The target was a PadR family transcriptional regulator from Comamonadaceae.

Target sequence: MNAHQKLSPRHARVIQALLPGNWVIREALDRVAGSSNGPDVIYQLRGKFGYDAIESERIEAVDRDGKACQVGRYRLTQQGRERLAQISANANTHGEAAA

Starting nanobody, numbered sequentially rather than by an antibody scheme: QVQLQESGGGLVQAGGSLRLSCAASGTIRSFNFVGWYRQAPGKERELVAGISRGGITNYADSVKSRFTISRDNAKNTVYLQMNSLKPEDTAVYYCAAFLVTDTLGVYWGQGTQVTVSS

Computed backbone of the complex, before any changes:
Amino acid sequence: MNAHQKLSPRHARVIQALLPGNWVIREALDRVAGSSNGPDVIYQLRGKFGYDAIESERIEAVDRDGKACQVGRYRLTQQGRERLAQISANANTHGEAAA
Amino acid sequence: QVQLQESGGGLVQAGGSLRLSCAASGTIRSFNFVGWYRQAPGKERELVAGISRGGITNYADSVKSRFTISRDNAKNTVYLQMNSLKPEDTAVYYCAAFLVTDTLGVYWGQGTQVTVSS
């Protein structure tokens, strides 16, 4: 096992949530991370997998009272998915072409 | 130890269909994400289609509506149905499986050639 690639349980859960590539809104991200600071987990994962690995944006939404608000959302990019594949503990066992 | 075995590649005429299979072996019980990647000569490897453990799918724009990824959990196998094949789909196709635990595990098959003749 590559010790430089150890994941905390929080990081593992967030990666699992992002792997499909669909958008994850902030509230769902916080629930998955198990804290109110899901964006900090995103910051840490960007440090592990590259800044362009996770895309974020704010979108317009309507809260439960009908008031306009903005919510953050996040998704794994195709570049991020490729980087996850490249830095895994098993990347070297499959060779460059067959990886 | 996880091993992946791809099958189903071959030579097919444009407009034809192929079905790729990726069977997992070893000690893994399920994957968080399984993807089909392809690499044409002189090109970078790209994700073509993927499916999560929960069944959420993702497709590259170039194959949307023509390719369908599916999974048979009982057989621990992921399929890629490729319809309306075009010469630009010619590539080596690789299965990759992601297992997220206290580390990130990514497992690759050996690849299967798909050649689409015009």

All structures and binding outcomes below were predicted by computation, not measured.

## Val106Leu and Tyr107Asn

In the binder's CDR3, Val106 rested on target Ala85 and Tyr107 on target Asn90. Against the starting design, Val106Leu with Tyr107Asn sharply lowered predicted affinity. The mutant had no reliable pose, so a poorly fitting leucine and the missing aromatic ring were both possible causes.

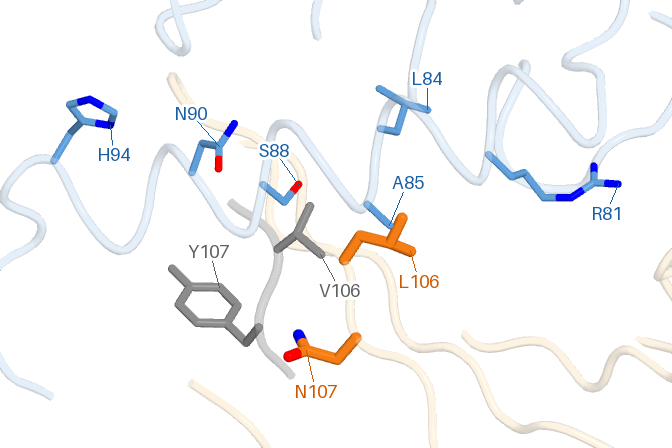
Val106Leu and Tyr107Asn near target Ala85 and Asn90, with old side chains gray, new ones orange and target residues blue. The close-ups each come from a single predicted structure, whose polar contacts are dashed; some don't hold up in repeat predictions, and the text doesn't count them.

## Val100Ile and Val106Asp

CDR3 Val100 lay against Ala12, Ile15 and Gln16 of a target helix, with a backbone hydrogen bond to Gln16, while Val106 touched target Ala85. Predicted binding for this mutant showed a large loss relative to the start. No dependable complex emerged. Isoleucine may have crowded the helix, or aspartate may have brought charge to a nonpolar contact.

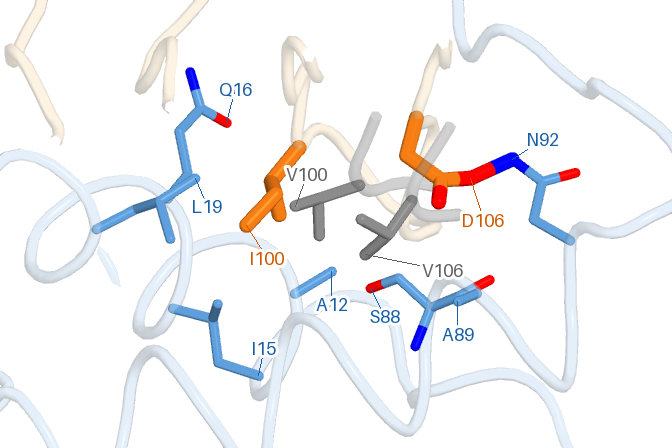
Val100Ile and Val106Asp with target Ala12, Ile15, Gln16 and Ser88.

## Ile56Trp and Tyr107Ile

CDR2 Ile56 leaned on target Pro20, and Tyr107 on target Asn90. Under these replacements, predicted affinity moved far downward. The binder could not be placed with confidence. Tryptophan was perhaps too bulky beside the proline, though Tyr107 had again lost its ring.

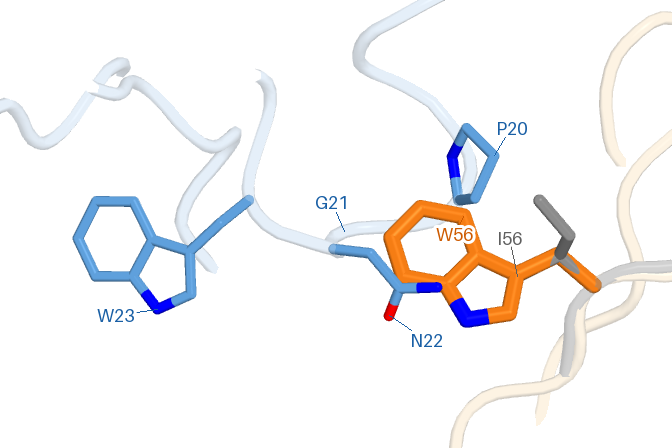
Ile56Trp, overlaid on the earlier design's pose, near target Pro20 and Trp23.

## Asn32Arg and Thr101Arg

CDR1 Asn32 contacted target Gln16, and CDR3 Thr101 only grazed target Leu7 and Ala12. With the start as the baseline, the two arginines lowered predicted affinity. The pose was uncertain, but a long, charged side chain may have fitted poorly where asparagine had met Gln16.

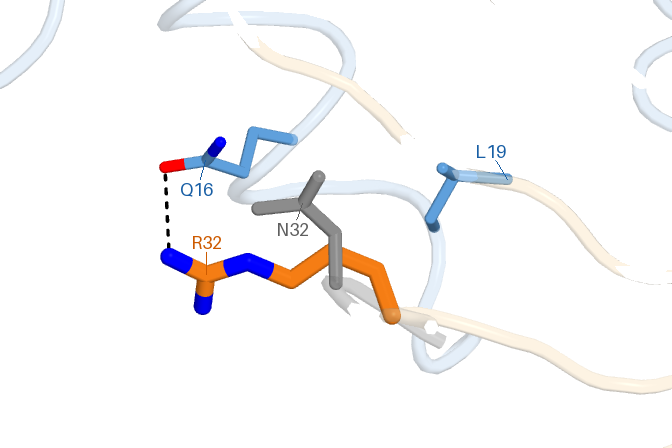
Asn32Arg beside target Gln16 and Leu19.

## Val100Gly and Tyr107Gln

Binder Val100 covered target Ala12, Ile15 and Gln16, and Tyr107 met target Asn90. The computed result for this mutant was a large loss of binding, with no convincing pose. Glycine removed the side chain that had filled the helix patch and probably loosened the loop, although its effect could not be separated from that of the glutamine.

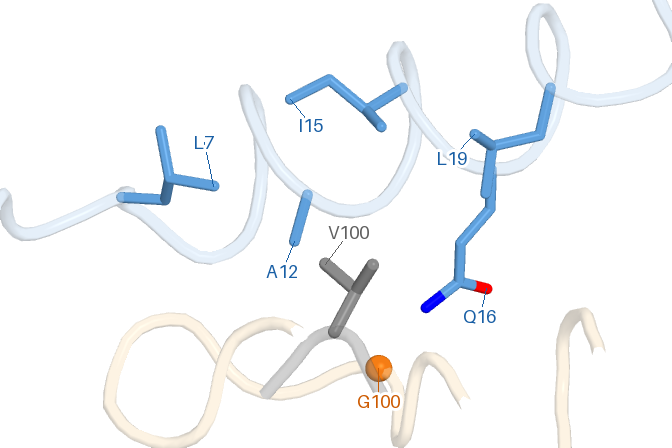
Val100Gly facing target Ala12, Ile15 and Gln16.

## Asn32Ser and Phe98Leu

Binder Asn32 sat against target Gln16, and CDR3 Phe98 against target Leu19, Leu84 and Ala85. Under these replacements, predicted affinity moved upward, and both were carried forward in the new best design so far.

Ser32 hydrogen-bonded to target Gln16, while Leu98 kept target Leu84 and Ala85 but left Leu19. Elsewhere, binder Thr103 gained packing on target Gln5, Leu104 a backbone-to-backbone hydrogen bond with it, and Leu47 a backbone hydrogen bond to target Glu82. Binder Phe33 lost target Pro20, and Val100 lost its bond to Gln16. The smaller side chains may together have let CDR3 settle along the target's N-terminal strand.

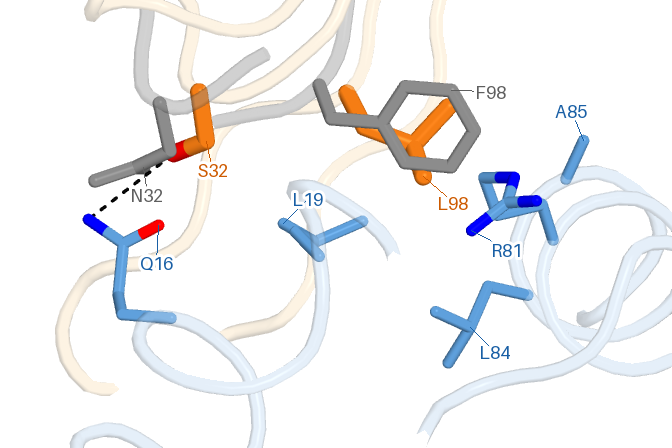
Phe98Leu and Asn32Ser with target Gln16, Leu19, Leu84 and Ala85.

## Asn58Pro and Tyr107Ala

CDR2 Asn58 hydrogen-bonded to the backbone of target Pro20 and lay against Arg81. Binder Tyr107 now touched target Asn2 and His4, hydrogen-bonding to the latter. Compared with the best design so far, this pair greatly lowered predicted affinity and left no trustworthy pose. Neither new side chain could hydrogen-bond, and proline may also have distorted the binder's backbone.

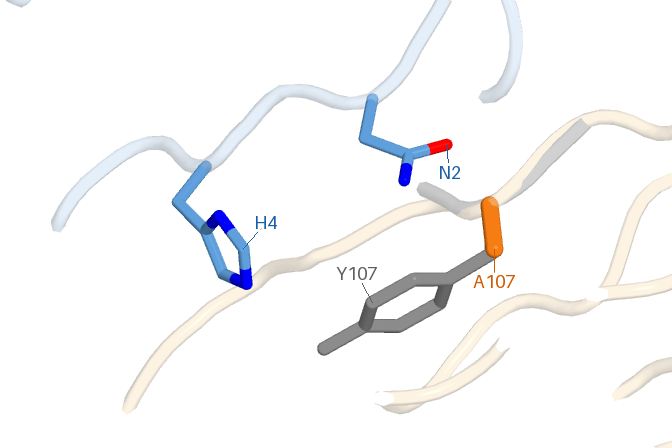
Tyr107Ala, overlaid on the earlier design's pose, near target Asn2 and His4.

## Tyr59Leu and Val100Leu

CDR2 Tyr59 brushed target Gln78, and Val100 rested on target Ala12 and Ile15. Modelled binding showed a large loss relative to the best design so far, and the complex was poorly defined. With isoleucine and glycine also appearing in weaker mutants, the helix patch seemed to suit valine's size and shape, though no mutant tested this alone.

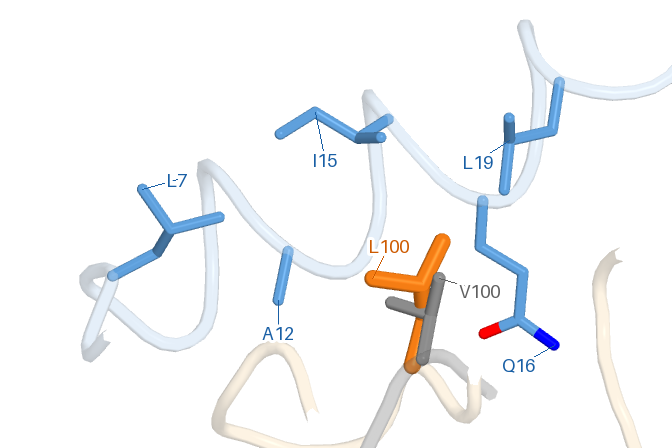
Val100Leu facing target Ala12, Ile15 and Gln16.

## Ser32Asp and Arg53Asn

Binder Ser32 hydrogen-bonded to target Gln16, which CDR2 Arg53 scarcely reached. Under these replacements, predicted affinity hardly moved, and neither was kept. Asp32 preserved the hydrogen bond and added packing on Gln16, while Asn53 made no lasting target contact. Either short polar residue apparently served at position 32.

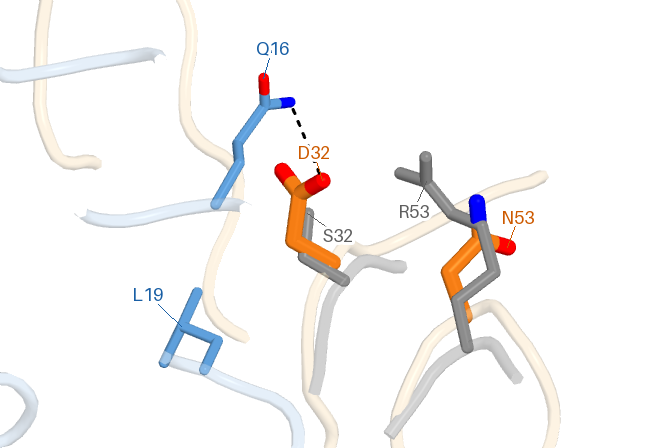
Ser32Asp and Arg53Asn near target Gln16 and Leu19.

## Ser52Arg and Tyr107Arg

CDR2 Ser52 sat against target Pro20, and Tyr107 engaged target Asn2 and His4. Against the best design so far, the two arginines sharply lowered predicted affinity. No credible pose was found. Arginine may have overfilled the serine's space, or failed to supply the tyrosine's flat surface beside His4.

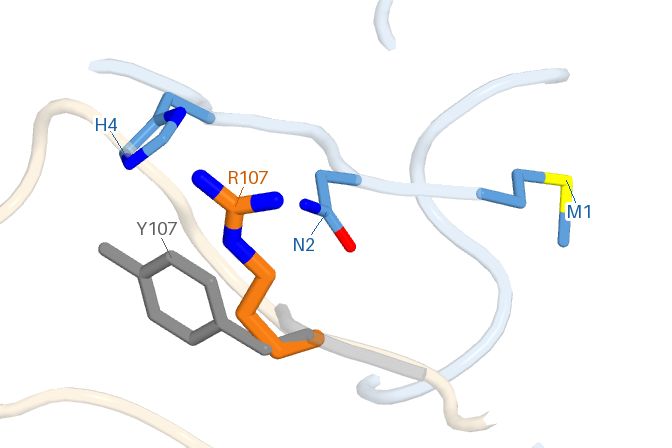
Tyr107Arg, overlaid on the earlier design's pose, near target Met1, Asn2 and His4.

## Asn58Phe and Leu104Val

Binder Asn58 contacted target Pro20 and Arg81. CDR3 Leu104 paired its backbone with target Gln5 and nestled among target Leu7, Phe49, Leu84 and Ile87. The predicted result was a large loss of binding, without a settled pose. Valine was possibly too short for that hydrophobic pocket, and phenylalanine lacked asparagine's hydrogen-bonding amide.

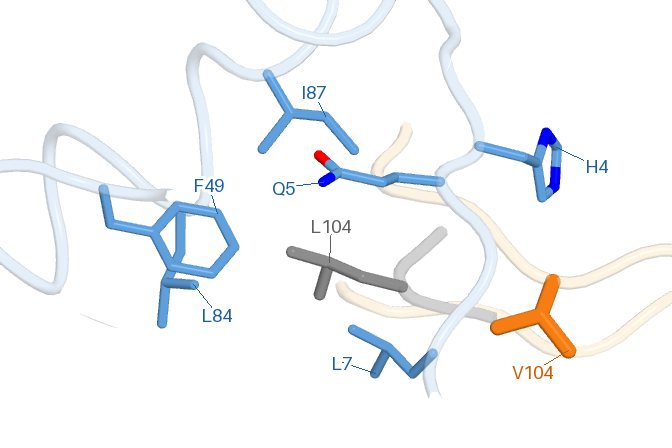
Leu104Val, overlaid on the earlier design's pose, among target Leu7, Phe49, Leu84 and Ile87.

## Asn58Val and Val106Ile

Binder Asn58 hydrogen-bonded to the backbone of target Pro20. Val106 paired its backbone with target Ala3 and touched Ala85 and Ile87. Under these replacements, computed affinity fell steeply and the pose became unreliable. The lost polar group at position 58 or the extra bulk at 106 could have been responsible.

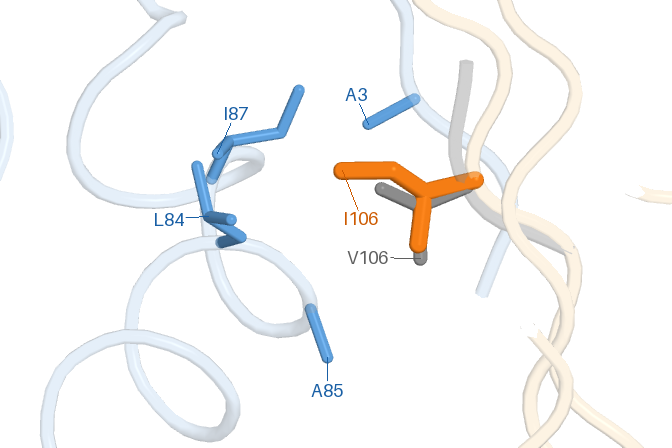
Val106Ile, overlaid on the earlier design's pose, near target Ala3, Ala85 and Ile87.

## Asp102Ser and Val106Thr

CDR3 Asp102 and Val106 made backbone hydrogen bonds with target Leu7 and Ala3, respectively, and Val106 also touched target Ala85 and Ile87. Relative to the best design so far, this pair lowered predicted affinity. Both backbone bonds survived. Thr106 added hydrogen bonds to the target's Ala3 backbone and Ser88 but lost Ile87. Polar contacts may have been a poor exchange for nonpolar packing, though Ser102 could have contributed.

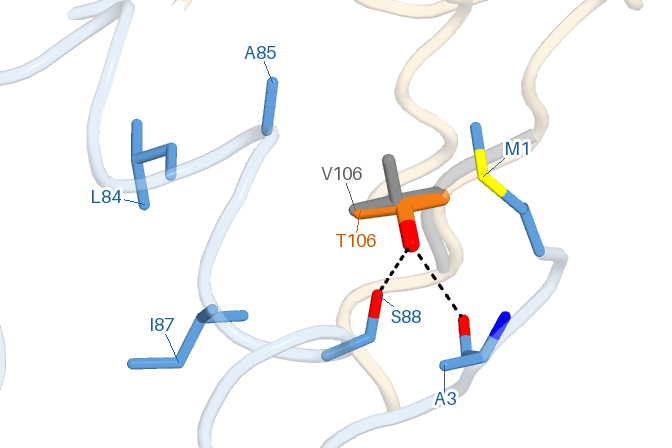
Val106Thr with target Ala3, Ala85, Ile87 and Ser88.

## Phe33Trp and Thr103Val

CDR1 Phe33 lay on target Leu19 and Arg81, and CDR3 Thr103 on target Gln5 and Lys6. Predicted binding showed a loss relative to the best design so far. Trp33 kept the same partners, but Val103 only skimmed the target strand, and binder Tyr107 lost its packing on target His4. A nonpolar residue may have suited this polar stretch less well, although the larger ring at 33 was not ruled out.

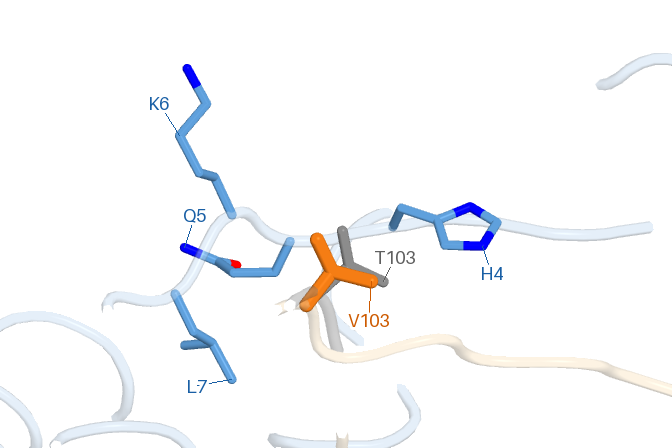
Thr103Val along target His4, Gln5, Lys6 and Leu7.

## Ser52Leu and Leu104Gln

Binder Ser52 touched target Pro20, and Leu104 occupied the pocket of target Leu7, Phe49, Leu84 and Ile87. Under these replacements, predicted affinity moved far downward, and no firm pose remained. Burying a polar amide in that pocket would probably be costly, and leucine, like arginine, may have been too large at position 52.

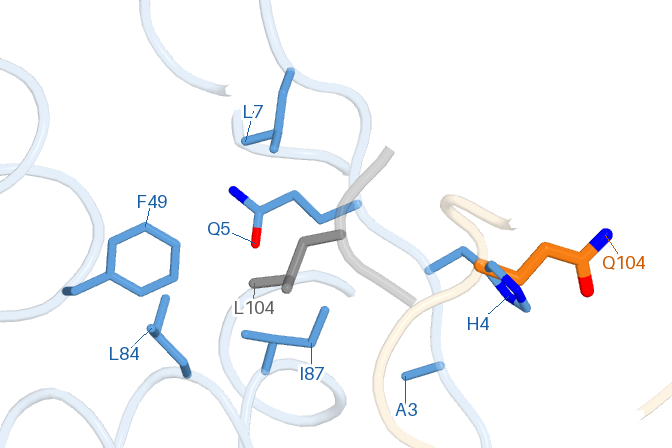
Leu104Gln, overlaid on the earlier design's pose, among target Leu7, Phe49, Leu84 and Ile87.

## Thr101Lys and Thr103Ser

Binder Thr101 grazed target Leu7 and Ala12, while Thr103 rested on target Gln5 and Lys6. This pair kept predicted affinity near that of the best design so far and was not retained. Lys101 only brushed Ala12, suggesting a peripheral position. Ser103 touched the strand as lightly as valine had, so packing alone did not explain the difference; keeping a hydroxyl may have mattered.

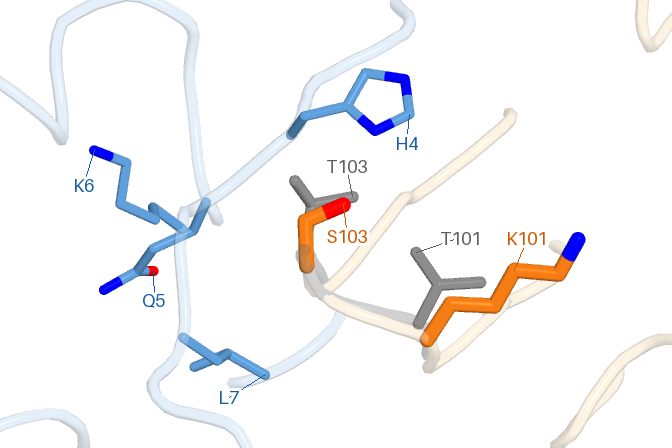
Thr103Ser and Thr101Lys near target His4, Gln5, Lys6 and Leu7.

## Ile56Ser and Asp102Asn

Binder Ile56 leaned on target Pro20, and Asp102 paired its backbone with target Leu7. The predicted result was a gain in binding, and this mutant became the best design so far. Ser56 and Asn102 kept those contacts, while binder Thr103 lost its packing on target Gln5. The contacts did not explain the gain, and neither replacement could be credited alone.

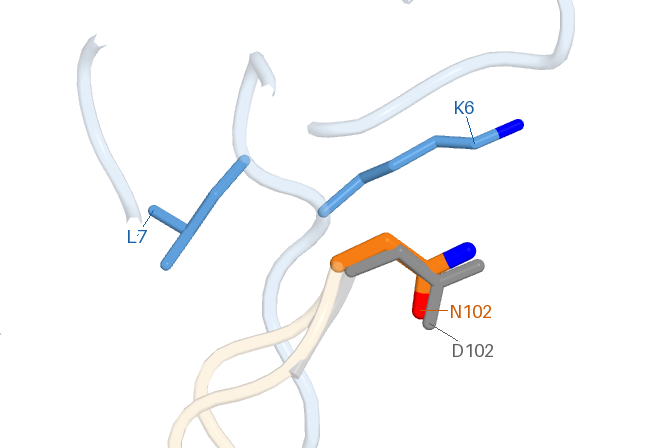
Asp102Asn beside target Lys6 and Leu7.

## Phe33Asp and Asn58Trp

Binder Phe33 lay on target Leu19 and Arg81, and Asn58 now both touched and hydrogen-bonded to Arg81. Under these replacements, modelled affinity dropped steeply, with no reliable pose. Aspartate may have been too short to span Leu19 and Arg81, and bulky tryptophan may have displaced the polar contact at position 58.

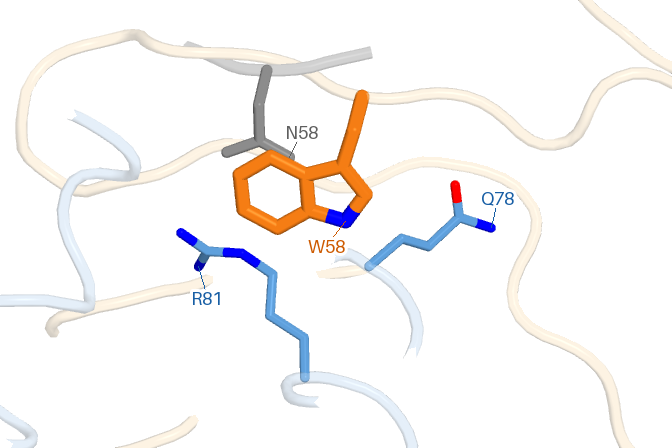
Asn58Trp near target Gln78 and Arg81.

## Phe33Glu and Gly105Tyr

Binder Phe33 contacted target Leu19 and Arg81, while CDR3 Gly105 barely reached target Ala3 and His4. With the best design so far as the baseline, this pair raised predicted affinity, and both replacements were kept.

Glu33 stayed on target Leu19 and formed a salt bridge with Arg81, and Tyr105 settled against target His4. Binder Asn58 gained a hydrogen bond to target Gln78, and Thr103 gained packing on His4. Binder Tyr37 lost its backbone-directed hydrogen bond to target Arg81 and its contact with Glu82, and Tyr107 lost its bond to His4. Glutamate's extra methylene may have given it the reach that aspartate lacked, but the new ring at 105 could equally have driven the gain.

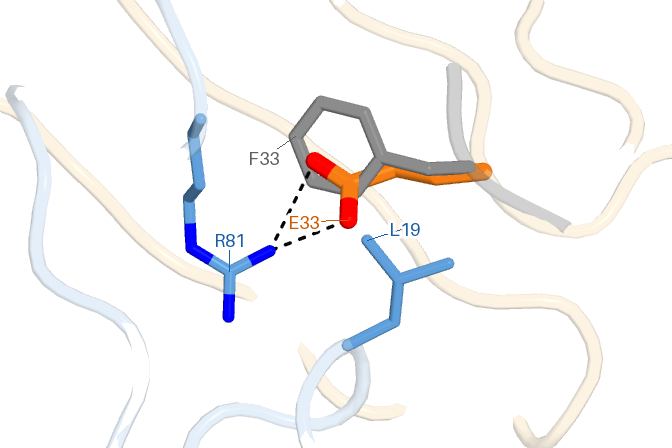
Phe33Glu beside target Leu19 and Arg81.

## The final design

The best design overall carried Asn32Ser, Phe33Glu, Ile56Ser, Phe98Leu, Asp102Asn and Gly105Tyr. It was predicted to bind far better than the start, with a confidently modelled interface.

Final sequence: QVQLQESGGGLVQAGGSLRLSCAASGTIRSFSEVGWYRQAPGKERELVAGISRGGSTNYADSVKSRFTISRDNAKNTVYLQMNSLKPEDTAVYYCAALLVTNTLYVYWGQGTQVTVSS

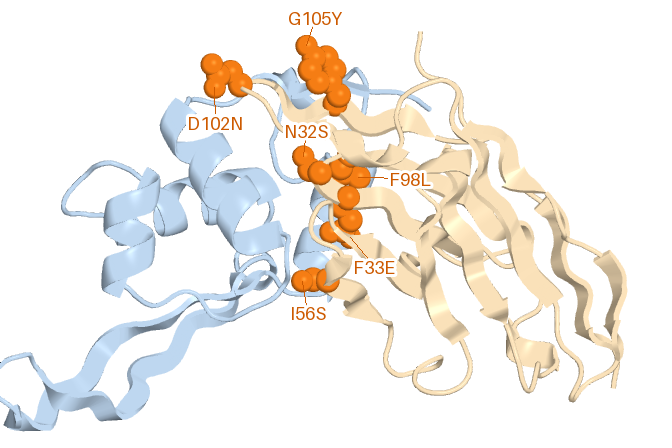
The whole final complex, with the target pale blue, the binder pale orange and side chains that differ from the start as orange spheres.

## What this target wanted

Because replacements came in pairs, each preference was an inference. The predictions favored a CDR3 running alongside the target's N-terminal strand, with the backbones of binder Asn102, Leu104 and Val106 bonded to target Leu7, Gln5 and Ala3. They favored leucine at 104 for the hydrophobic pocket, valine at 106 against target Ala85 and Ile87, and valine at 100 against target Ala12, Ile15 and Gln16. Along the polar side of the strand, they favored a small hydroxyl residue at 103 and tyrosines at 105 and 107.

Elsewhere, the predictions favored leucine at binder position 98, a short polar residue at 32, glutamate at 33 facing target Arg81, and asparagine at 58 near target Gln78 and Arg81. Framework Tyr37, Arg45, Leu47 and Trp108 also held this target helix but were never varied.

The predictions disfavored bulky residues at binder positions 52 and 56 near target Pro20, and even conservative changes at 100, 104 and 106. Every mutant that replaced Asn58 or Tyr107 was also predicted to bind far more weakly.